Scientist: An exposed leucine on a target helix sits amid this antibody Fv's heavy-chain loops. The target is the carrier domain of linear gramicidin synthase subunit A from Brevibacillus parabrevis.

Target: APRTELEATLAHIWGEVLGIERIGIRDNFFELGGDSIKGLQIASRLQRINWTMVINHLFLYPTIEQIAPFVTSEQ

Starting binder: VH: EVQLVQSGAEVKKPGSSVKVSCKASGGSFSRSMTSWVRQAPGQGLEWMGAIRPLIDNINYAQKFQGRVTITADESTSTAYMELSSLRSEDTAVYYCARLDPDNPLSFYWGQGTLVTVSS VL: NFMLTQPHSVSESPGKTVTISCTRSSGSITSNFVQWYQQRPGSAPTTVIYEGSKRPSGVPDRFSGSIDSSSNSASLTISGLKTEDEADYYCQSLEGSTIIIVFGGGTKLTVL

Colleague: Structures and outcomes here are computed, not measured, with each mutation's effect inferred from the predicted interface. Numbering is sequential along each chain, and heavy and light mark the binder's residues.

Scientist: Can you tell me whether the first trial, heavy L105E, damages the interface?

Colleague: No, predicted binding holds. Leucine in CDR-H3 lies against target Asn56, Phe59 and Leu60. Glutamate makes no lasting contact, but heavy Pro104 now meets target Asn56, perhaps compensating. The start remains the running best.

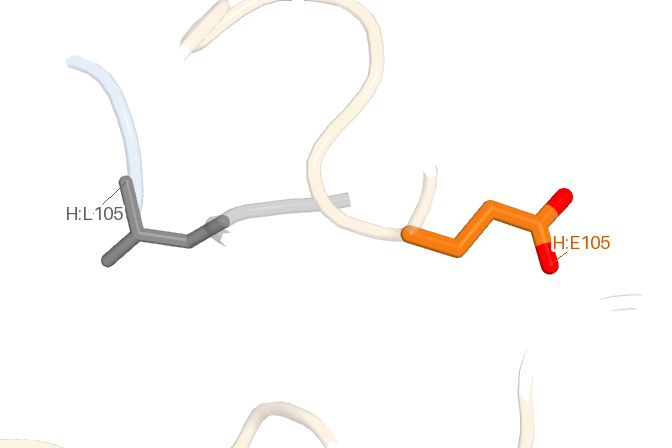
Heavy L105E, with the old binder overlaid on the new pose, old side chain gray, new orange, and no target residue (otherwise blue) close enough to draw. Each close-up shows one of several predicted models, with close polar atoms joined by dashes; a bond that most other predictions lack is treated as absent in the text.

Scientist: Does heavy R52F give better affinity than the running best?

Colleague: No, far poorer predicted affinity. This CDR-H2 arginine hydrogen-bonds to the backbone of target Leu60. Phenylalanine cannot, but no reliable complex emerges to show whether that is the cause.

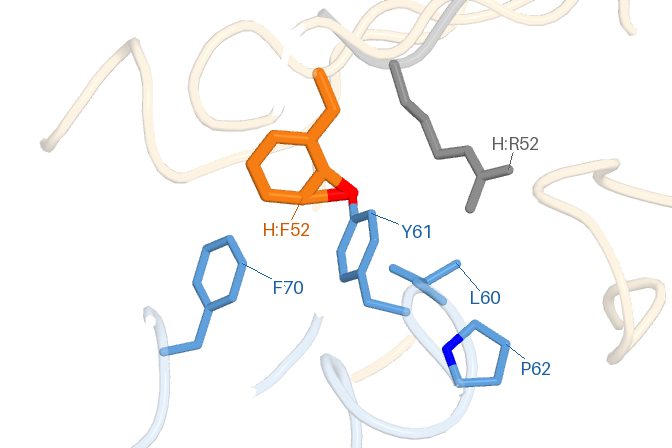
Heavy R52F beside target Leu60, Tyr61, Pro62 and Phe70.

Scientist: Is complex formation favoured or disfavoured by heavy R52M?

Colleague: Strongly disfavoured in the prediction, with the pose uncertain. Methionine is flexible like arginine but cannot donate that hydrogen bond, so flexibility alone seems insufficient.

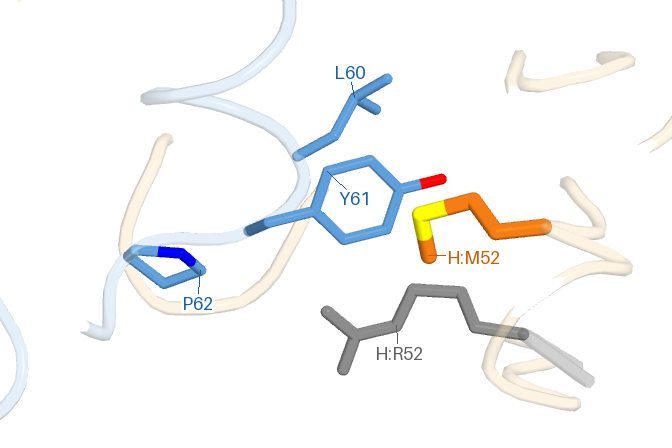
Heavy R52M beside target Leu60, Tyr61 and Pro62.

Scientist: What happens to binding with heavy R31Y and L105W?

Colleague: It is expected to deteriorate sharply. Heavy Arg31 in CDR-H1 touches target Phe70 and hydrogen-bonds through its backbone to target Tyr61. Either new ring might crowd the interface, but the complex is unresolved and neither is tested alone.

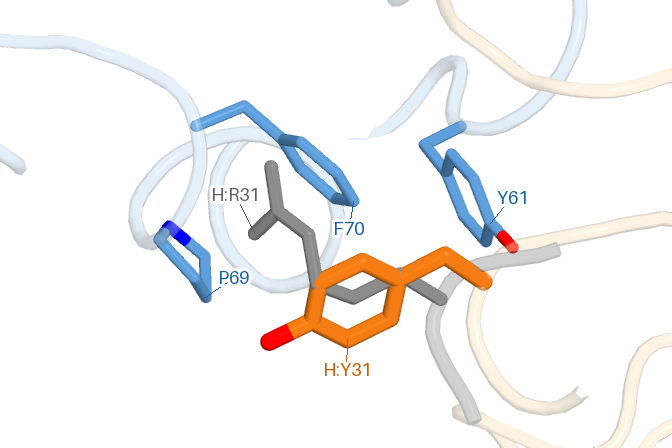
Heavy R31Y beside target Tyr61, Pro69 and Phe70.

Scientist: True or false: heavy R31K with light N32L and G52D strengthens binding.

Colleague: False; predicted binding is essentially unchanged, so the start stays. Lysine, also long and positive, preserves arginine's contacts. Light residue 32 in CDR-L1 lets go of target Phe59, and light 52 in CDR-L2 has no stable contact either way.

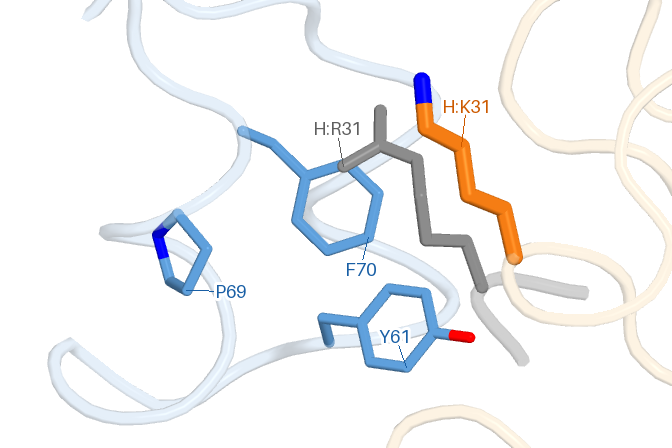
Heavy R31K beside target Tyr61, Pro69 and Phe70.

Scientist: Predict the consequence of heavy P104S for target engagement.

Colleague: Much stronger predicted engagement, making this the running best. Proline has no regular partner; serine only grazes target Asn56, which heavy Pro101 now also meets. That hardly explains so large a gain. Removing proline's backbone constraint may let CDR-H3 settle better.

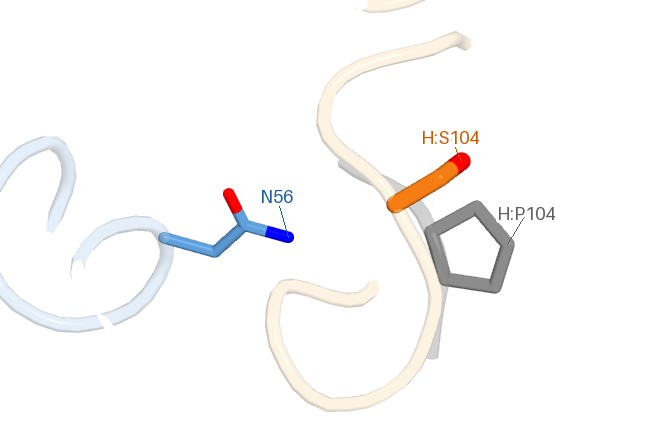
Heavy P104S beside target Asn56.

Scientist: Do heavy M33L, I55P and S104P together damage the interface?

Colleague: Yes, predicted binding suffers badly, with no dependable pose. Beforehand, heavy Met33 touches target Leu60, and heavy Ile55 touches target Tyr61 and Gln66. Undoing the serine plausibly contributes, and another proline could distort CDR-H2.

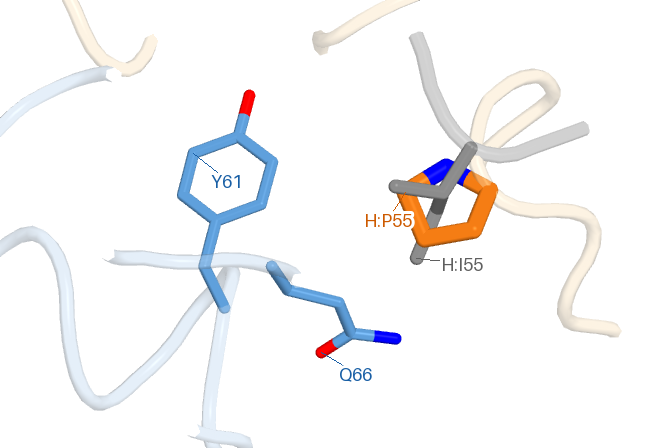
Heavy I55P beside target Tyr61 and Gln66.

Scientist: Does light N32L alone improve affinity?

Colleague: No, modelled affinity is about equal, and it is not kept. Leucine gives up asparagine's contact with target Phe59. Gains elsewhere, including a backbone hydrogen bond from light Gly96 to target Asn28, may offset that.

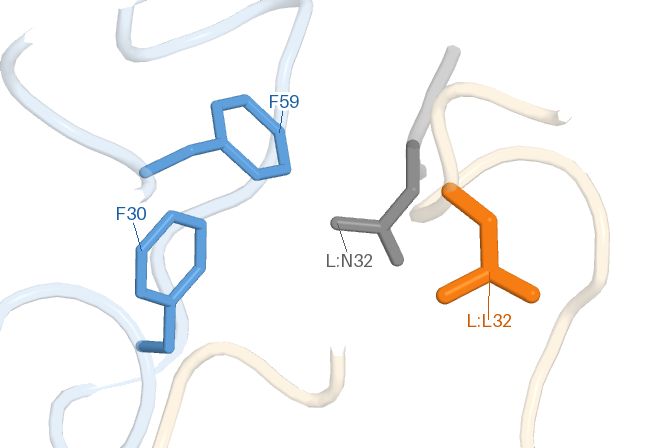
Light N32L beside target Phe30 and Phe59.

Scientist: Does light N32I favour or disfavour the complex?

Colleague: It is predicted to disfavour it. The side chain moves from target Phe59 to target Ile55, while heavy Met33, Pro101 and Leu105 lose contact with target Leu60, Asn56 and Phe59 respectively. In this background, the new hydrophobic contact apparently costs packing elsewhere.

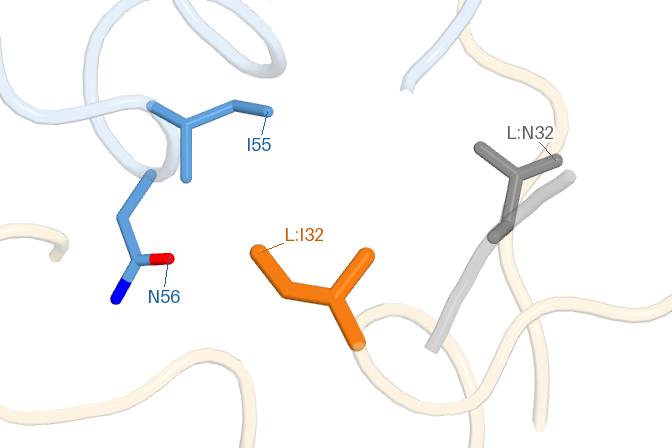
Light N32I near target Ile55 and Asn56, with the old binder overlaid on the new pose.

Scientist: What happens when the binder carries heavy I55D and P101D?

Colleague: Predicted binding deteriorates greatly, and the binder cannot be placed reliably. Heavy Ile55 rests on target Tyr61 and Gln66, and heavy Pro101 on target Asn56, His57 and Leu60. Burying charge at either spot is probably costly.

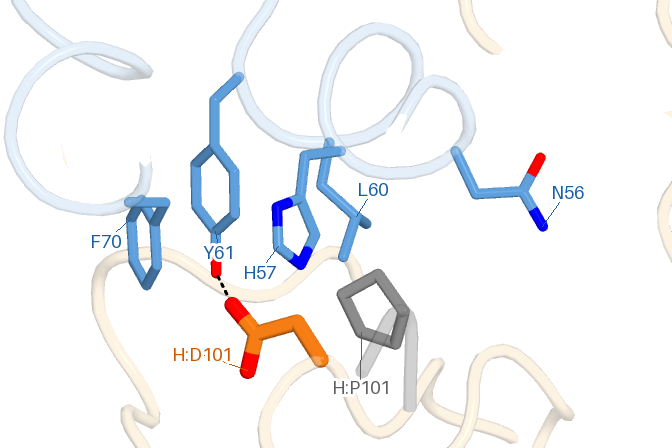
Heavy P101D beside target Asn56, His57, Leu60, Tyr61 and Phe70.

Scientist: True or false: light N32L with light I99N strengthens binding.

Colleague: False; computed binding gets weaker. Light Ile99 in CDR-L3 skims target Phe59 and Pro62; asparagine hydrogen-bonds to that phenylalanine's backbone, and light Leu32 shifts to target Ser36 and Ile55. However, heavy Pro101 and light Glu51 lose target Asn56, and heavy Leu54 loses target Tyr61, perhaps outweighing the gains.

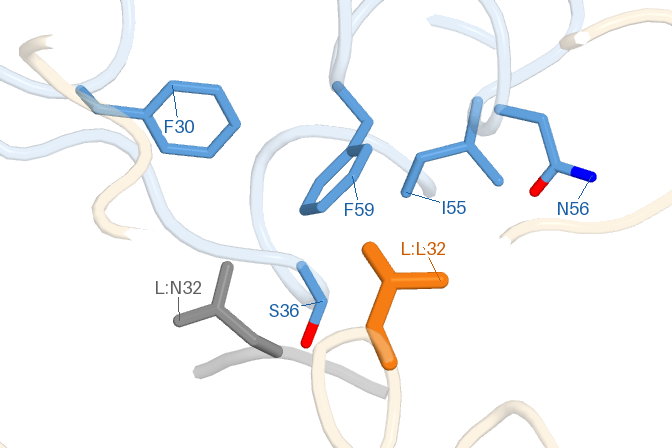
Light N32L beside target Ser36, Ile55 and Phe59.

Scientist: What do you predict for heavy R31D, R52I and P101T?

Colleague: Far weaker expected engagement, without a trustworthy structure. The original residues span target Asn56, His57, Leu60, Tyr61 and Phe70. Every heavy loop changes, so blame cannot be assigned.

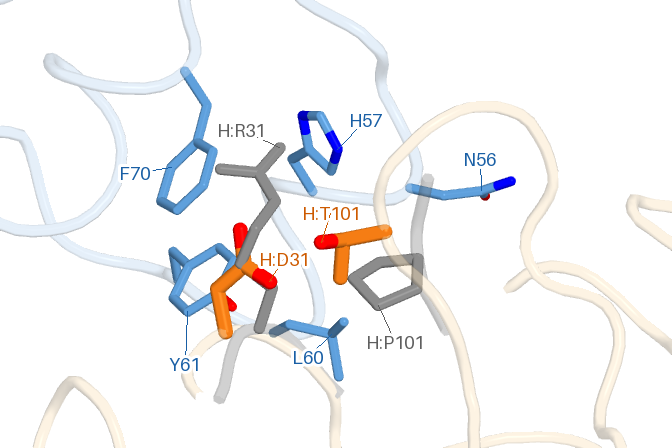
Heavy P101T and R31D beside target Asn56, His57, Leu60, Tyr61 and Phe70.

Scientist: Would heavy R52I with light N32L and I99P damage the interface?

Colleague: No, predicted binding holds, and the running best stays. Heavy Ile52 lacks arginine's hydrogen bond but nestles against target Leu60 and Tyr61. Light Pro99 brushes target Phe59, while light Ser31 and the light Leu32 backbone hydrogen-bond to target Asp35 and Ser36 respectively. Arginine thus seems replaceable in this combination.

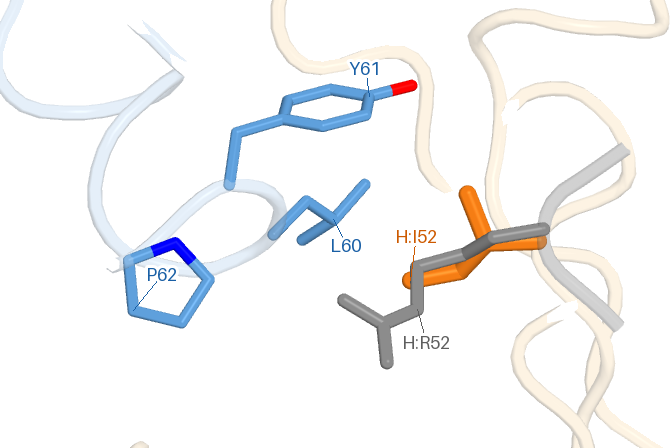
Heavy R52I beside target Leu60, Tyr61 and Pro62.

Scientist: Do light N32I and G52N give better affinity?

Colleague: Yes, slightly better predicted affinity, and both are kept. Light residue 32 trades target Phe59 for a faint touch on target Ser36. Since N32I alone fares worse, G52N appears to help, though light residue 52 has no persistent contact to explain why.

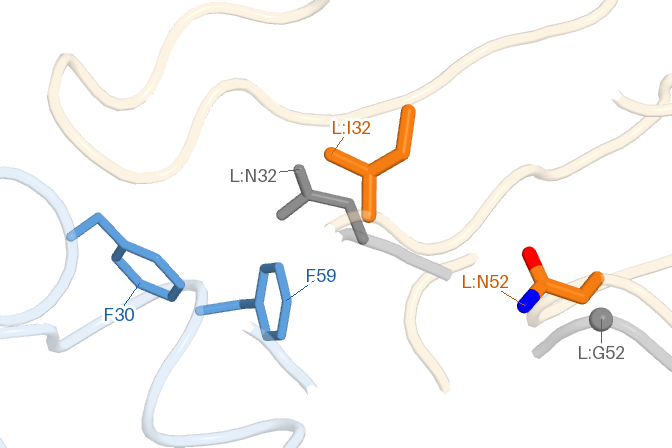
Light N32I and G52N with target Phe30 and Phe59.

Scientist: Is the complex favoured or disfavoured by heavy N103L and F107L with light T30S?

Colleague: Favoured in the prediction, and all three carry forward. Before and after, heavy 103 grazes target Asn56, heavy 107 has no settled contact, and light 30 hydrogen-bonds through its backbone to target Ser36. Light Glu51 even loses its bond to target Asn56, so contacts leave the gain unexplained.

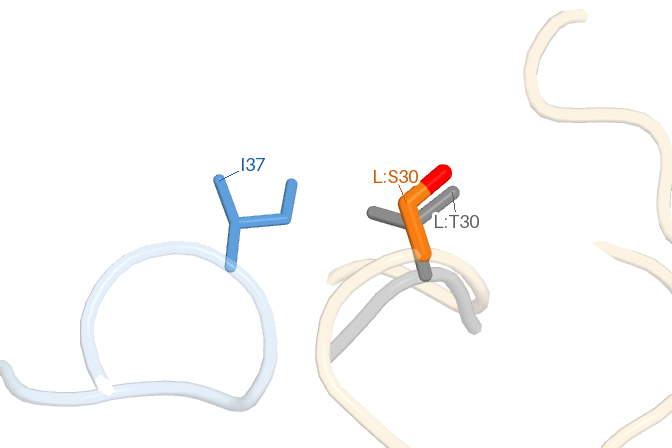
Light T30S beside target Ile37.

Scientist: What happens to binding with heavy P101L and light I99F?

Colleague: It is predicted to fall steeply, leaving no credible pose. Heavy Pro101 fits against target Asn56, His57 and Leu60, and light Ile99 against target Pro62. Either larger replacement may overfill its space.

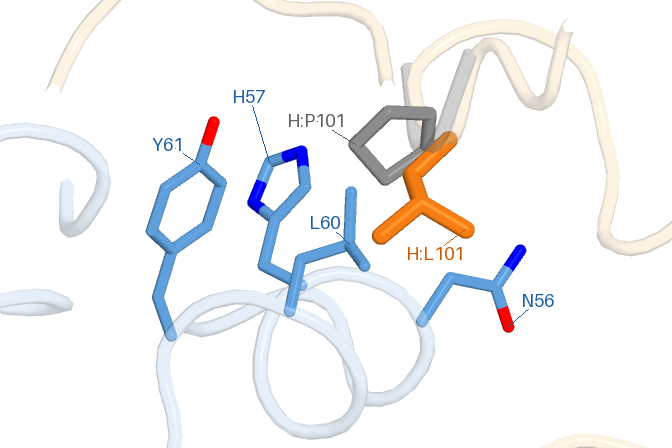
Heavy P101L beside target Asn56, His57, Leu60 and Tyr61.

Scientist: True or false: light G96V strengthens binding.

Colleague: False; modelled binding stays level, so glycine remains. Valine turns glancing CDR-L3 contacts into packing against target Phe30 and Phe59, and light Glu51 regains target Asn56. But light Ser31 loses hydrogen bonds to target Asp35 and Ser36, which may cancel the benefit.

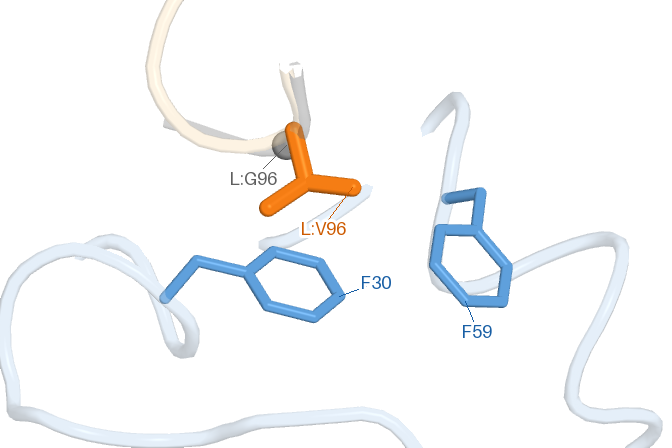
Light G96V beside target Phe30 and Phe59.

Scientist: Which design ranks best overall?

Colleague: The one carrying heavy N103L, P104S and F107L with light T30S, N32I and G52N, predicted to bind far better than the start.

Its sequence: VH: EVQLVQSGAEVKKPGSSVKVSCKASGGSFSRSMTSWVRQAPGQGLEWMGAIRPLIDNINYAQKFQGRVTITADESTSTAYMELSSLRSEDTAVYYCARLDPDLSLSLYWGQGTLVTVSS VL: NFMLTQPHSVSESPGKTVTISCTRSSGSISSIFVQWYQQRPGSAPTTVIYENSKRPSGVPDRFSGSIDSSSNSASLTISGLKTEDEADYYCQSLEGSTIIIVFGGGTKLTVL

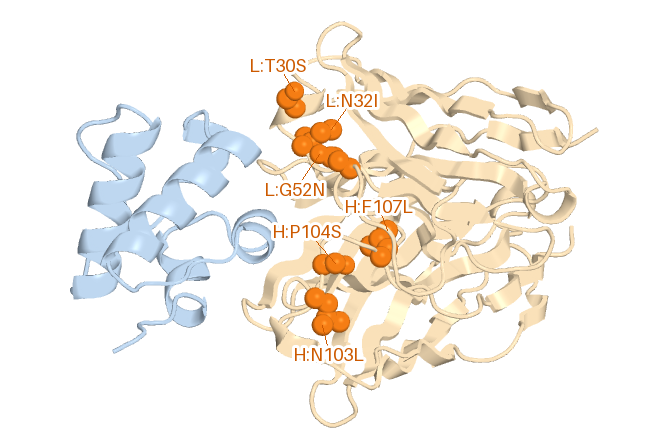
The final complex, target pale blue and binder pale orange, with side chains that differ from the start as orange spheres.

Scientist: What does this target want from a binder?

Colleague: The predictions favour nonpolar cover for its hydrophobic patch: heavy Met33, Leu99 and Pro101 on target Leu60; heavy Leu54 and Ile55 on target Tyr61; light Phe33 and Leu94 on target Phe59; and light Ile99 on target Pro62. Around these, heavy Arg31, Arg52 and Asp102 hydrogen-bond to target Tyr61, Leu60 and His57, and light serines 30, 31 and 97 reach target Ser36, Asp35 and Asn28.

They most clearly favour serine over proline at heavy 104. Heavy 31 accepts arginine or lysine, heavy 105 tolerates glutamate, and light Ile32 is favoured when paired with light Asn52. They argue against phenylalanine or methionine at heavy 52 and, on evidence from combined mutations only, against replacing heavy Pro101 or Ile55. They give little reward for new contacts that displace existing ones.